# Editing a minibinder against a Hint domain protein

The surface covered by this binder centred on an exposed β-strand, lined with charged and hydrophobic side chains, in a Hedgehog/Intein (Hint) domain-containing protein from Defluviimonas. The 73-residue minibinder paired its first strand with this edge, while its helix lay against the target's N-terminal segment.

Target sequence: MNDEHILSAVVEALSKSEAKAPPAPSKPERPRRSVEWTIGGFCDDARVTTSFGELPIQALRRRDPLRTVEGPLARVERVDRIQLDEAFLEQNPDAQPVRIQAGALGPNRPKTDVLVSPHQAVGVGQYGNDFRRARDLLDRPGVVRQPALGLSYYVFQCEAPATVEVEGLSIHVSP

Starting binder: RLEELLALAEKNKDRALKILEKNPDAEQMTVIIESYDGDDDGSKDRYELIFVIDDDDDDDDDLVAYFEIRRSR

This is the structural model for those sequences.
């Protein structure tokens, strides 16, 4: 189930580019795909708020106790790292990350610049409880698409539904 | 289901091998997925997905997914 979600999403994104119009006579660059990237996540060094302090997301492991907006600690059940190479990002530009500058979504939201999947929903608004995908925030100052030559998205799940913080941004996590 | 993905992988593998046989320099893309959910501390499952682009025929400008799933502990 966990493996099947990520593998299926990647395979689907690549498999759906059949039967497209012939390219123009010049071939310096392949035609871009229109398929939407559907996997969330944060790139390296974004820090998750745990009961014992701020932990870089790449160091997050099963059973780590995360602080939640709801109050009870949420224990991490699974962490997935999805590493995309340069060729993949060139062929699937919708998978390129969004950079959200520190404070672009409110005081300490985020606490420091983050690179995030365009699909990753984050909390905005007065209380940080209006959730929007990063791609839907690109019209705001300090939120831009930042192409990368390669990257990793880290996605994690908890034992039960919870709202946790990554660099001060609220995100929903579920089993 | 994983079984369905493995079956799709085997189907696409044959097509990808035919593409590479005709064009050994065909462009490849790699996605690596690492999952940390095992009982052992520090253990992870690693999957490497390799995709081959079929760009030899503009009339058949299809992307053929060839993926190979490798697990490591």
């Amino acid at each position: 189930m966990n493996d099947e979600h990520i593998l299926s999403a990647v395979v689907e994104a690549l498999s759906k580019s059949e039967a497209k119009a012939p390219p123009a006579p010049s071939k310096p660059e392949r035609p871009r795909r229109s398929v939407e990237w559907t996997i969330g996540g944060f790139c390296d060094d974004a820090r998750v708020t745990t009961s014992f302090g701020e932990l870089p997301i790449q160091a997050l492991r099963r059973r780590d106790p995360l602080r939640t907006v709801e109050g009870p600690l949420a224990r991490v059940e699974r962490v997935d790292r999805i590493q995309l190479d340069e060729a993949f990002l060139e062929q699937n530009p919708d998978a390129q990350p969004v950079r959200i500058q520190a404070g672009a979504l409110g005081p300490n939201r985020p606490k420091t610049d983050v690179l995030v999947s365009p699909h990753q929903a984050v909390g905005v608004g007065q209380y940080g409880n209006d959730f929007r995908r990063a791609r839907d925030l690109l019209d705001r100052p300090g939120v831009v698409r930042q192409p990368a030559l390669g990257l990793s998205y880290y996605v994690f799940q908890c034992e039960a539904p919870a709202t946790v913080e990554v660099e001060g941004l609220s995100i929903h996590v579920s089993p | 289901r994983l079984e369905e993905l493995l079956a799709l992988a085997e189907k696409n593998k044959d097509r990808a091998l035919k593409i590479l046989e005709k064009n050994p320099d065909a462009e490849q893309m790699t996605v690596i997925i690492e999952s940390y959910d095992g009982d052992d501390d520090g253990s992870k499952d690693r999957y490497e997905l390799i995709f081959v682009i079929d760009d030899d025929d503009d009339d058949d400008d299809d992307l053929v997914a060839y993926f190979e799933i490798r697990r490591s502990r």

All structures and effects described here came from computation, and none was checked by experiment. Each mutant was compared with the parent, meaning the best design up to that point.

## Loops beside target arginines

Changing binder aspartate 55 to serine was expected to reduce affinity. Asp55 had formed a salt bridge with target Arg30, which a short, neutral serine could not replace. The mutant had no reliable docked position and was dropped.

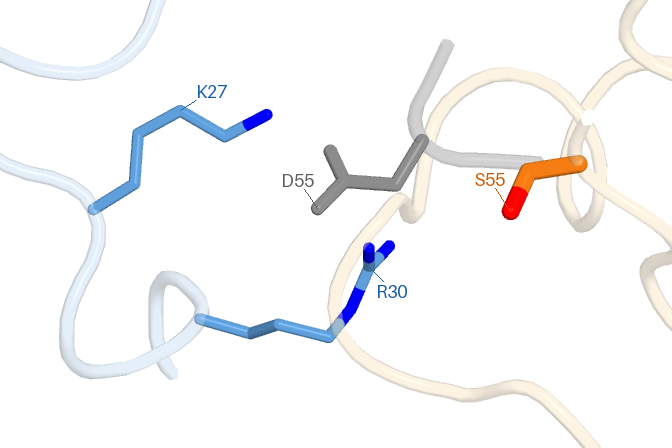
Aspartate 55 to serine on the parent's pose near target Lys27 and Arg30, with the old side chain gray, the new one orange and target residues blue. These views use one predicted model apiece and draw its polar contacts as dashes; some don't hold up in repeat predictions, and the text doesn't count them.

The edit of aspartate 39 to histidine was expected to enhance affinity. Asp39 had paired with target Arg62, whereas histidine made no lasting contact, so the contacts did not explain the gain. This mutant became the parent.

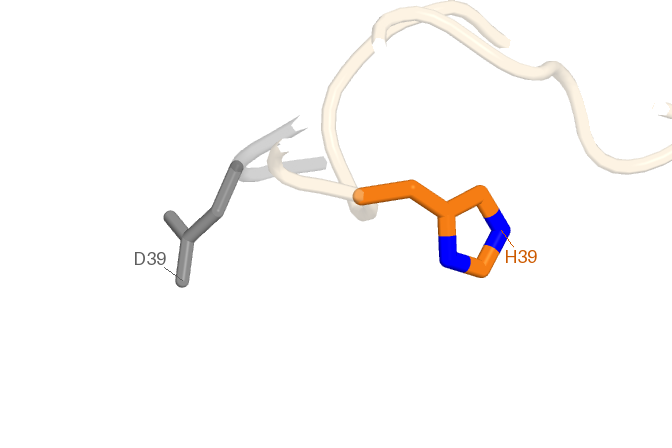
Aspartate 39 to histidine, with no target residue near enough to draw.

## The paired strand and its flanks

With threonine 30 changed to phenylalanine, affinity was expected to fall sharply. Thr30 had hydrogen-bonded through the backbone to target Asp85, and the mutant could not be placed with confidence. Threonine's β-branched shape suits strands, and a bulky ring may have disturbed the pairing. Thr30 stayed.

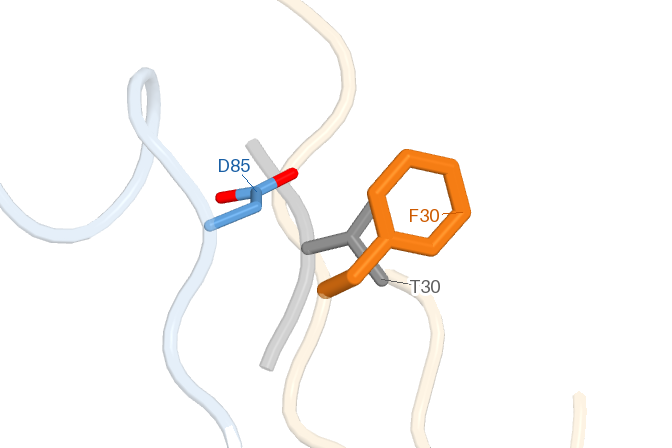
Threonine 30 to phenylalanine beside target Asp85.

Together, leucine 2 to valine and serine 35 to arginine were expected to enhance affinity greatly. Ser35 had hydrogen-bonded to target Asp3, Arg78 and Asp80. Arg35 packed against the latter two and formed a salt bridge with Asp80, despite the like charge of Arg78.

As the binder shifted, position 2 in its helix moved from target Glu4 to target Asp80 and Ile82, and binder Glu3 paired with target Arg78. Neither edit could be credited alone, and both were carried forward.

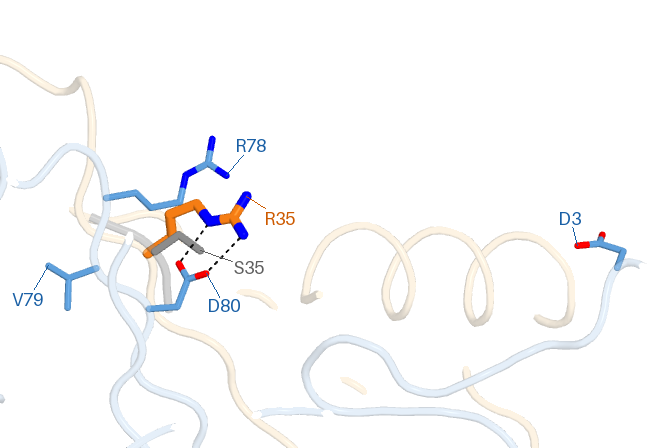
Serine 35 to arginine among target Asp3, Arg78, Val79 and Asp80.

A large loss of affinity was expected from glutamine 28 to phenylalanine combined with methionine 29 to phenylalanine. Position 28, in a loop, left the fringe of target Asp85 and Ala87 for target Ser17 and Glu18. Phe29 kept methionine's contacts with target Phe88 and Gln91 but lost Ala87. Binder Thr30 also lost its bonds to target Asp85, suggesting that the rings pried open this end of the pairing. Neither was kept.

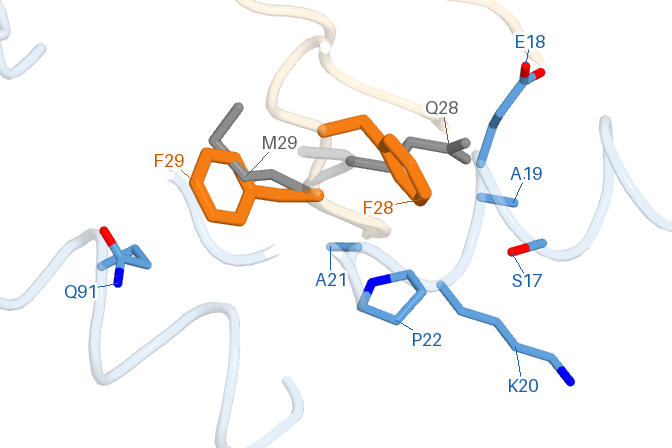
Glutamine 28 and methionine 29 to phenylalanine, with target Ser17, Glu18 and Gln91.

Phenylalanine 51 to tyrosine, in the second strand, was expected to leave affinity about the same. Although the binder shifted, either ring rested on target Phe88, so the hydroxyl seemed to add little. The parent stood.

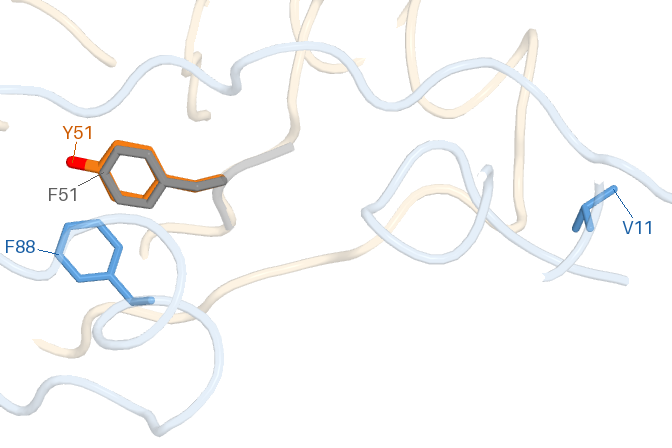
Phenylalanine 51 to tyrosine near target Val11 and Phe88.

Turning arginine 35 to tyrosine was expected to reduce affinity severely. Tyrosine lacked the charge to form a salt bridge with target Asp80, and no dependable complex emerged. Arg35 remained, its charge and flexible reach probably suiting this spot.

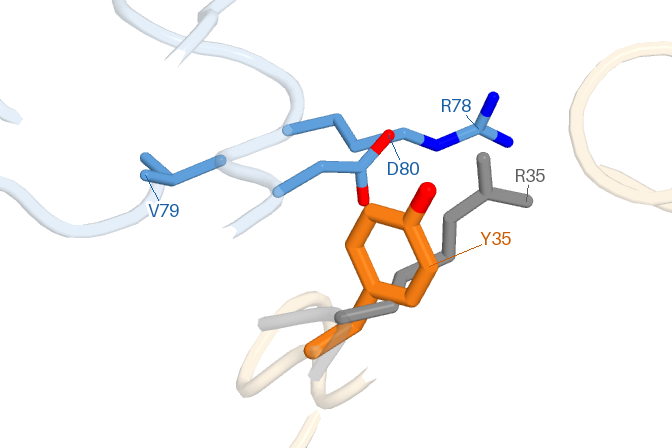
Arginine 35 to tyrosine on the parent's pose, by target Arg78, Val79 and Asp80.

Shortening glutamate 27 to aspartate was expected to reduce affinity. This loop residue had only grazed target Ala87, and aspartate made no steady contact. The binder moved, but so small a local change gave no clear reason for the loss. Glu27 was retained.

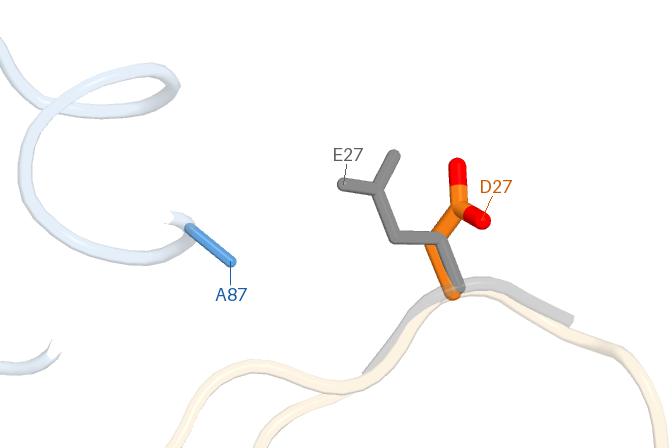
Glutamate 27 to aspartate near target Ala87.

## The helix and the strand edges

Affinity was expected to drop steeply with leucine 5 to tyrosine plus asparagine 12 to valine. In the helix, Leu5 had leaned on target Val10, while Asn12 had no regular partner. The mutant's position was uncertain and it was discarded. Tyrosine may have crowded the contact, though valine's poor fit to helices could also have mattered.

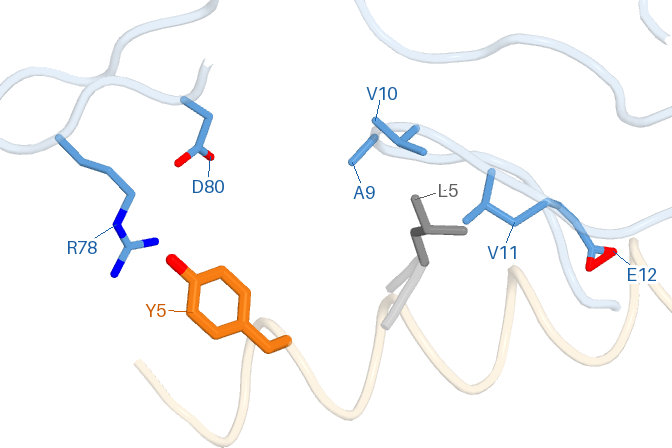
Leucine 5 to tyrosine on the parent's pose, near target Val10, Arg78 and Asp80.

Tyrosine 36 to phenylalanine, paired with leucine 63 to glutamate, was expected to reduce affinity greatly. Phe36 preserved tyrosine's packing on target Arg61 and Val79 and its backbone bond to Val79. In the third strand, Leu63 had packed against target Ser34, but glutamate only brushed target Leu14, Arg33 and Gln91. Binder Glu3 also lost its salt bridge to target Arg78. The new charge was a plausible but unproven cause, and both edits were dropped.

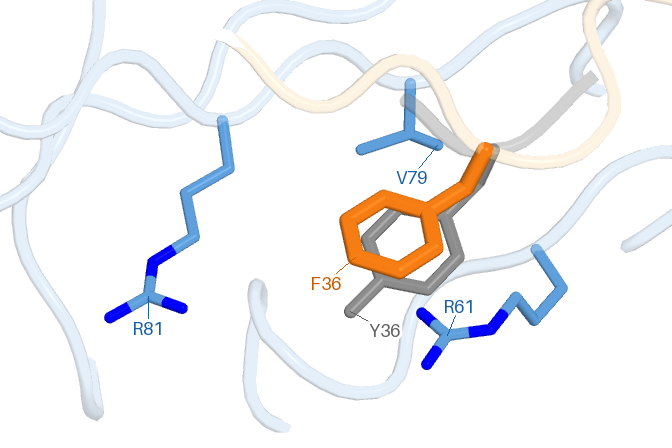
Tyrosine 36 to phenylalanine with target Arg61, Val79 and Arg81.

## Opposite target Arg81

For glutamate 34 to tyrosine, a much lower affinity was expected. Tyrosine kept the backbone bond and packing with target Arg81 but gave up the salt bridge, and binder Val2 slipped off target Asp80. A large neutral ring seemed ill-suited here, and the parent stood.

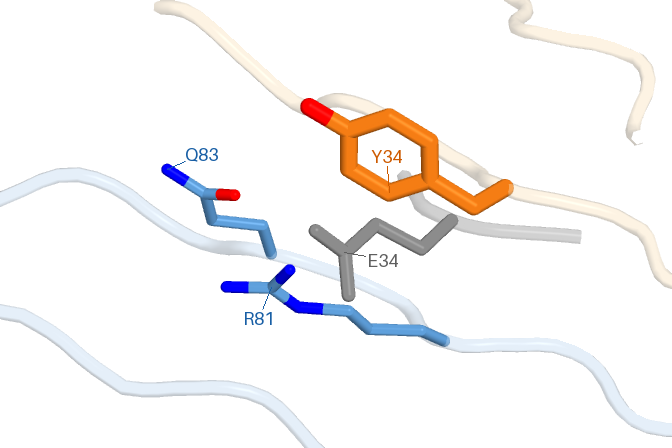
Glutamate 34 to tyrosine beside target Arg81 and Gln83.

Combining glutamate 4 to leucine with glutamate 34 to phenylalanine was also expected to reduce affinity sharply. Glu4, in the helix, had scarcely reached target Ile6, while phenylalanine removed the charge facing target Arg81. The mutant had no trustworthy placement and was set aside. This fitted a dislike of rings at position 34, though Leu4 may have contributed.

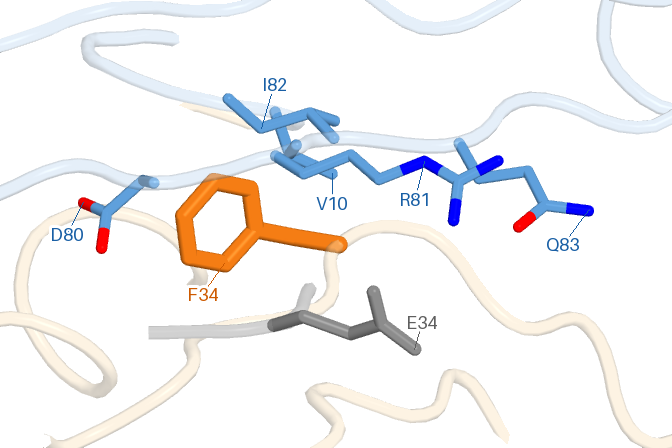
Glutamate 34 to phenylalanine on the parent's pose, by target Asp80, Arg81 and Gln83.

Glutamate 34 to aspartate was expected to enhance affinity. Asp34 kept the backbone bond to target Arg81 but lost both the packing and the salt bridge, so that bridge was apparently dispensable. The binder shifted, and its Arg1 moved away from the like charge of target Arg78. A compact acid may have allowed better seating while still complementing the nearby positive charge. This mutant became the parent.

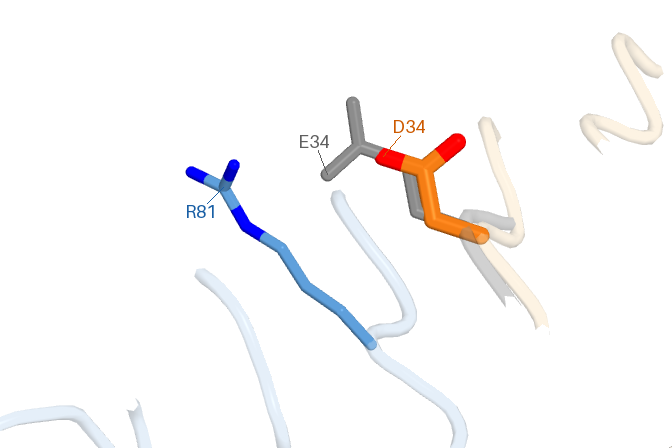
Glutamate 34 to aspartate opposite target Arg81.

## Around the third strand

Alanine 65 to valine was expected to reduce affinity substantially. Neither residue touched the target consistently, yet binder Arg1 lost its backbone bonds to target Thr38, and binder Val2 left target Ile39. Extra bulk may have altered the binder's own packing and displaced its helix. Ala65 stayed.

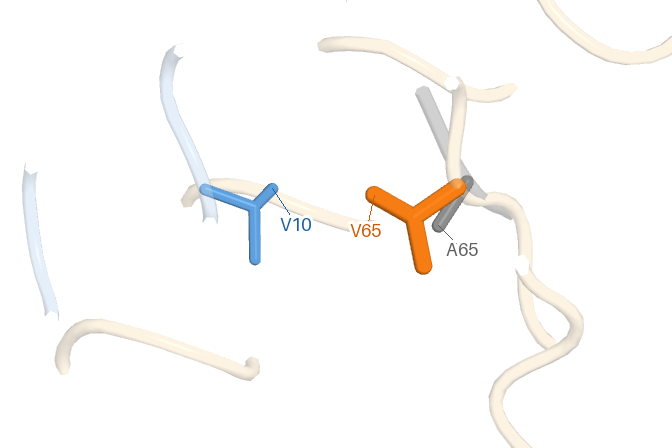
Alanine 65 to valine near target Val10.

No appreciable change in affinity was expected from aspartate 60 to asparagine. The neutral amide lost this loop residue's packing and salt bridge with target Arg33, suggesting that the pair contributed little. The edit was not adopted.

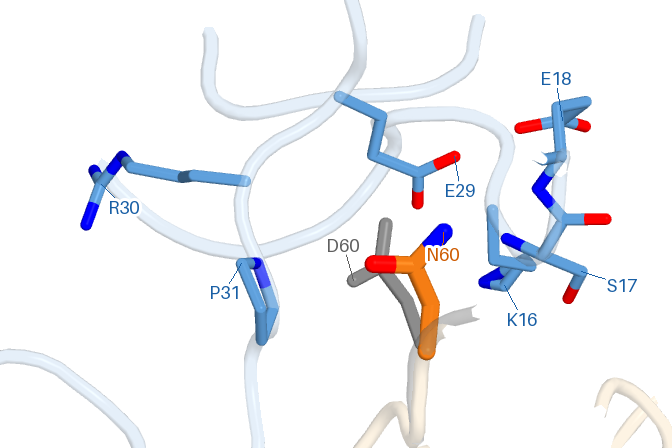
Aspartate 60 to asparagine near target Lys16, Glu29 and Arg30.

Enlarging leucine 63 to phenylalanine was expected to reduce affinity markedly. Leucine had touched target Ser34 and Gln91, but the ring kept only Gln91, and binder Arg1 and Glu4 lost their bonds to target Thr38. Leu63 was kept, as the site seemed to prefer a medium aliphatic side chain.

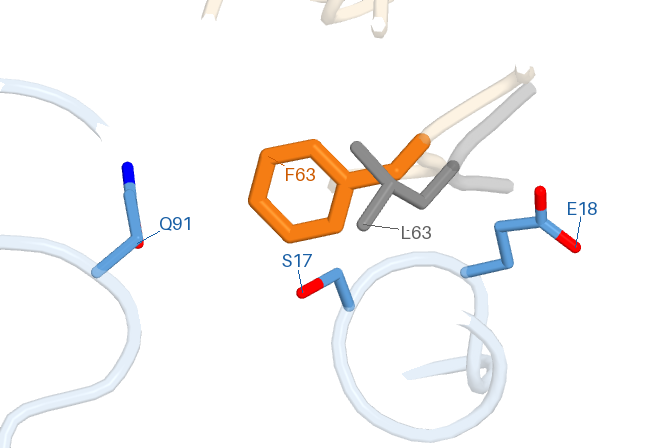
Leucine 63 to phenylalanine with target Ser17, Glu18 and Gln91.

## Beside target Arg78 and Val79

Tyrosine 36 to phenylalanine with aspartate 37 to glutamate was expected to reduce affinity heavily. Tyr36 had packed and paired with target Val79, and Asp37 had rested on target Arg78. The mutant could not be docked convincingly and was dropped. Phe36 was never tried alone, so the missing hydroxyl and the longer acid remained equally possible causes.

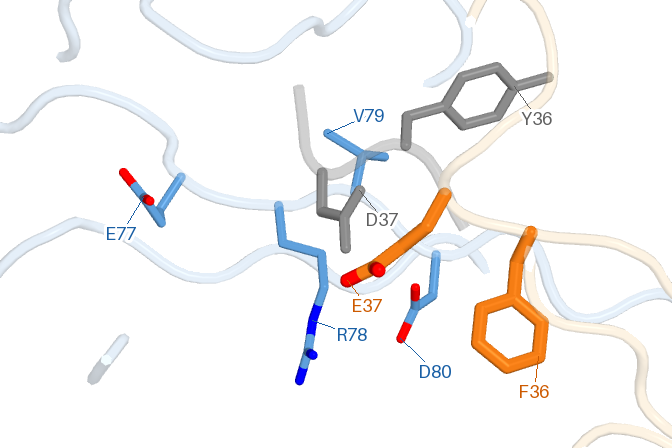
Tyrosine 36 to phenylalanine and aspartate 37 to glutamate on the parent's pose, along target Glu77 to Asp80.

## The whole interface

The best design carried leucine 2 to valine, glutamate 34 to aspartate, serine 35 to arginine and aspartate 39 to histidine. Its interface was modelled with confidence, and its expected affinity was far above that of the starting binder.

Final binder: RVEELLALAEKNKDRALKILEKNPDAEQMTVIIDRYDGHDDGSKDRYELIFVIDDDDDDDDDLVAYFEIRRSR

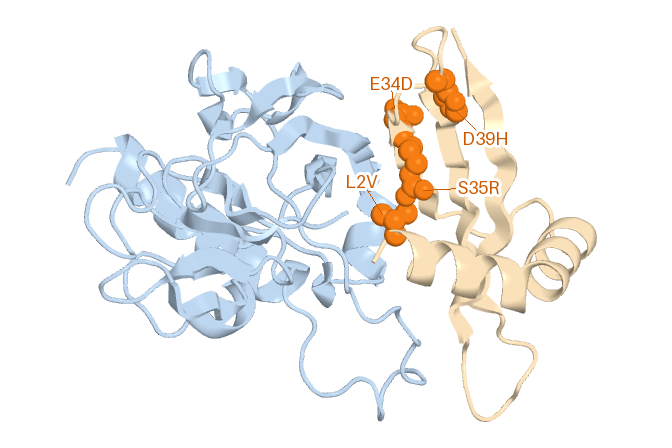
The final complex, with the target pale blue, the binder pale orange and the changed side chains as orange spheres.

The predictions favored an intact strand pairing, from binder Thr30, Ile32, Asp34 and Tyr36 to target Asp85, Gln83, Arg81 and Val79. Along it, they favored a short acid at position 34 and arginine at 35, facing target Asp80. Aliphatic or flexible nonpolar side chains suited the flanks: binder Val2 and Leu5 on target Ile39, Met29 on target Phe88, and Leu63 by target Gln91. Position 51 accepted phenylalanine or tyrosine, while 65 preferred alanine to valine.

Added aromatic bulk was the main thing to avoid, with single edits arguing against it at 30, 34, 35 and 63. Loop salt bridges varied in predicted worth: removing the acid hurt at 55, made little difference at 60, and helped when histidine took its place at 39.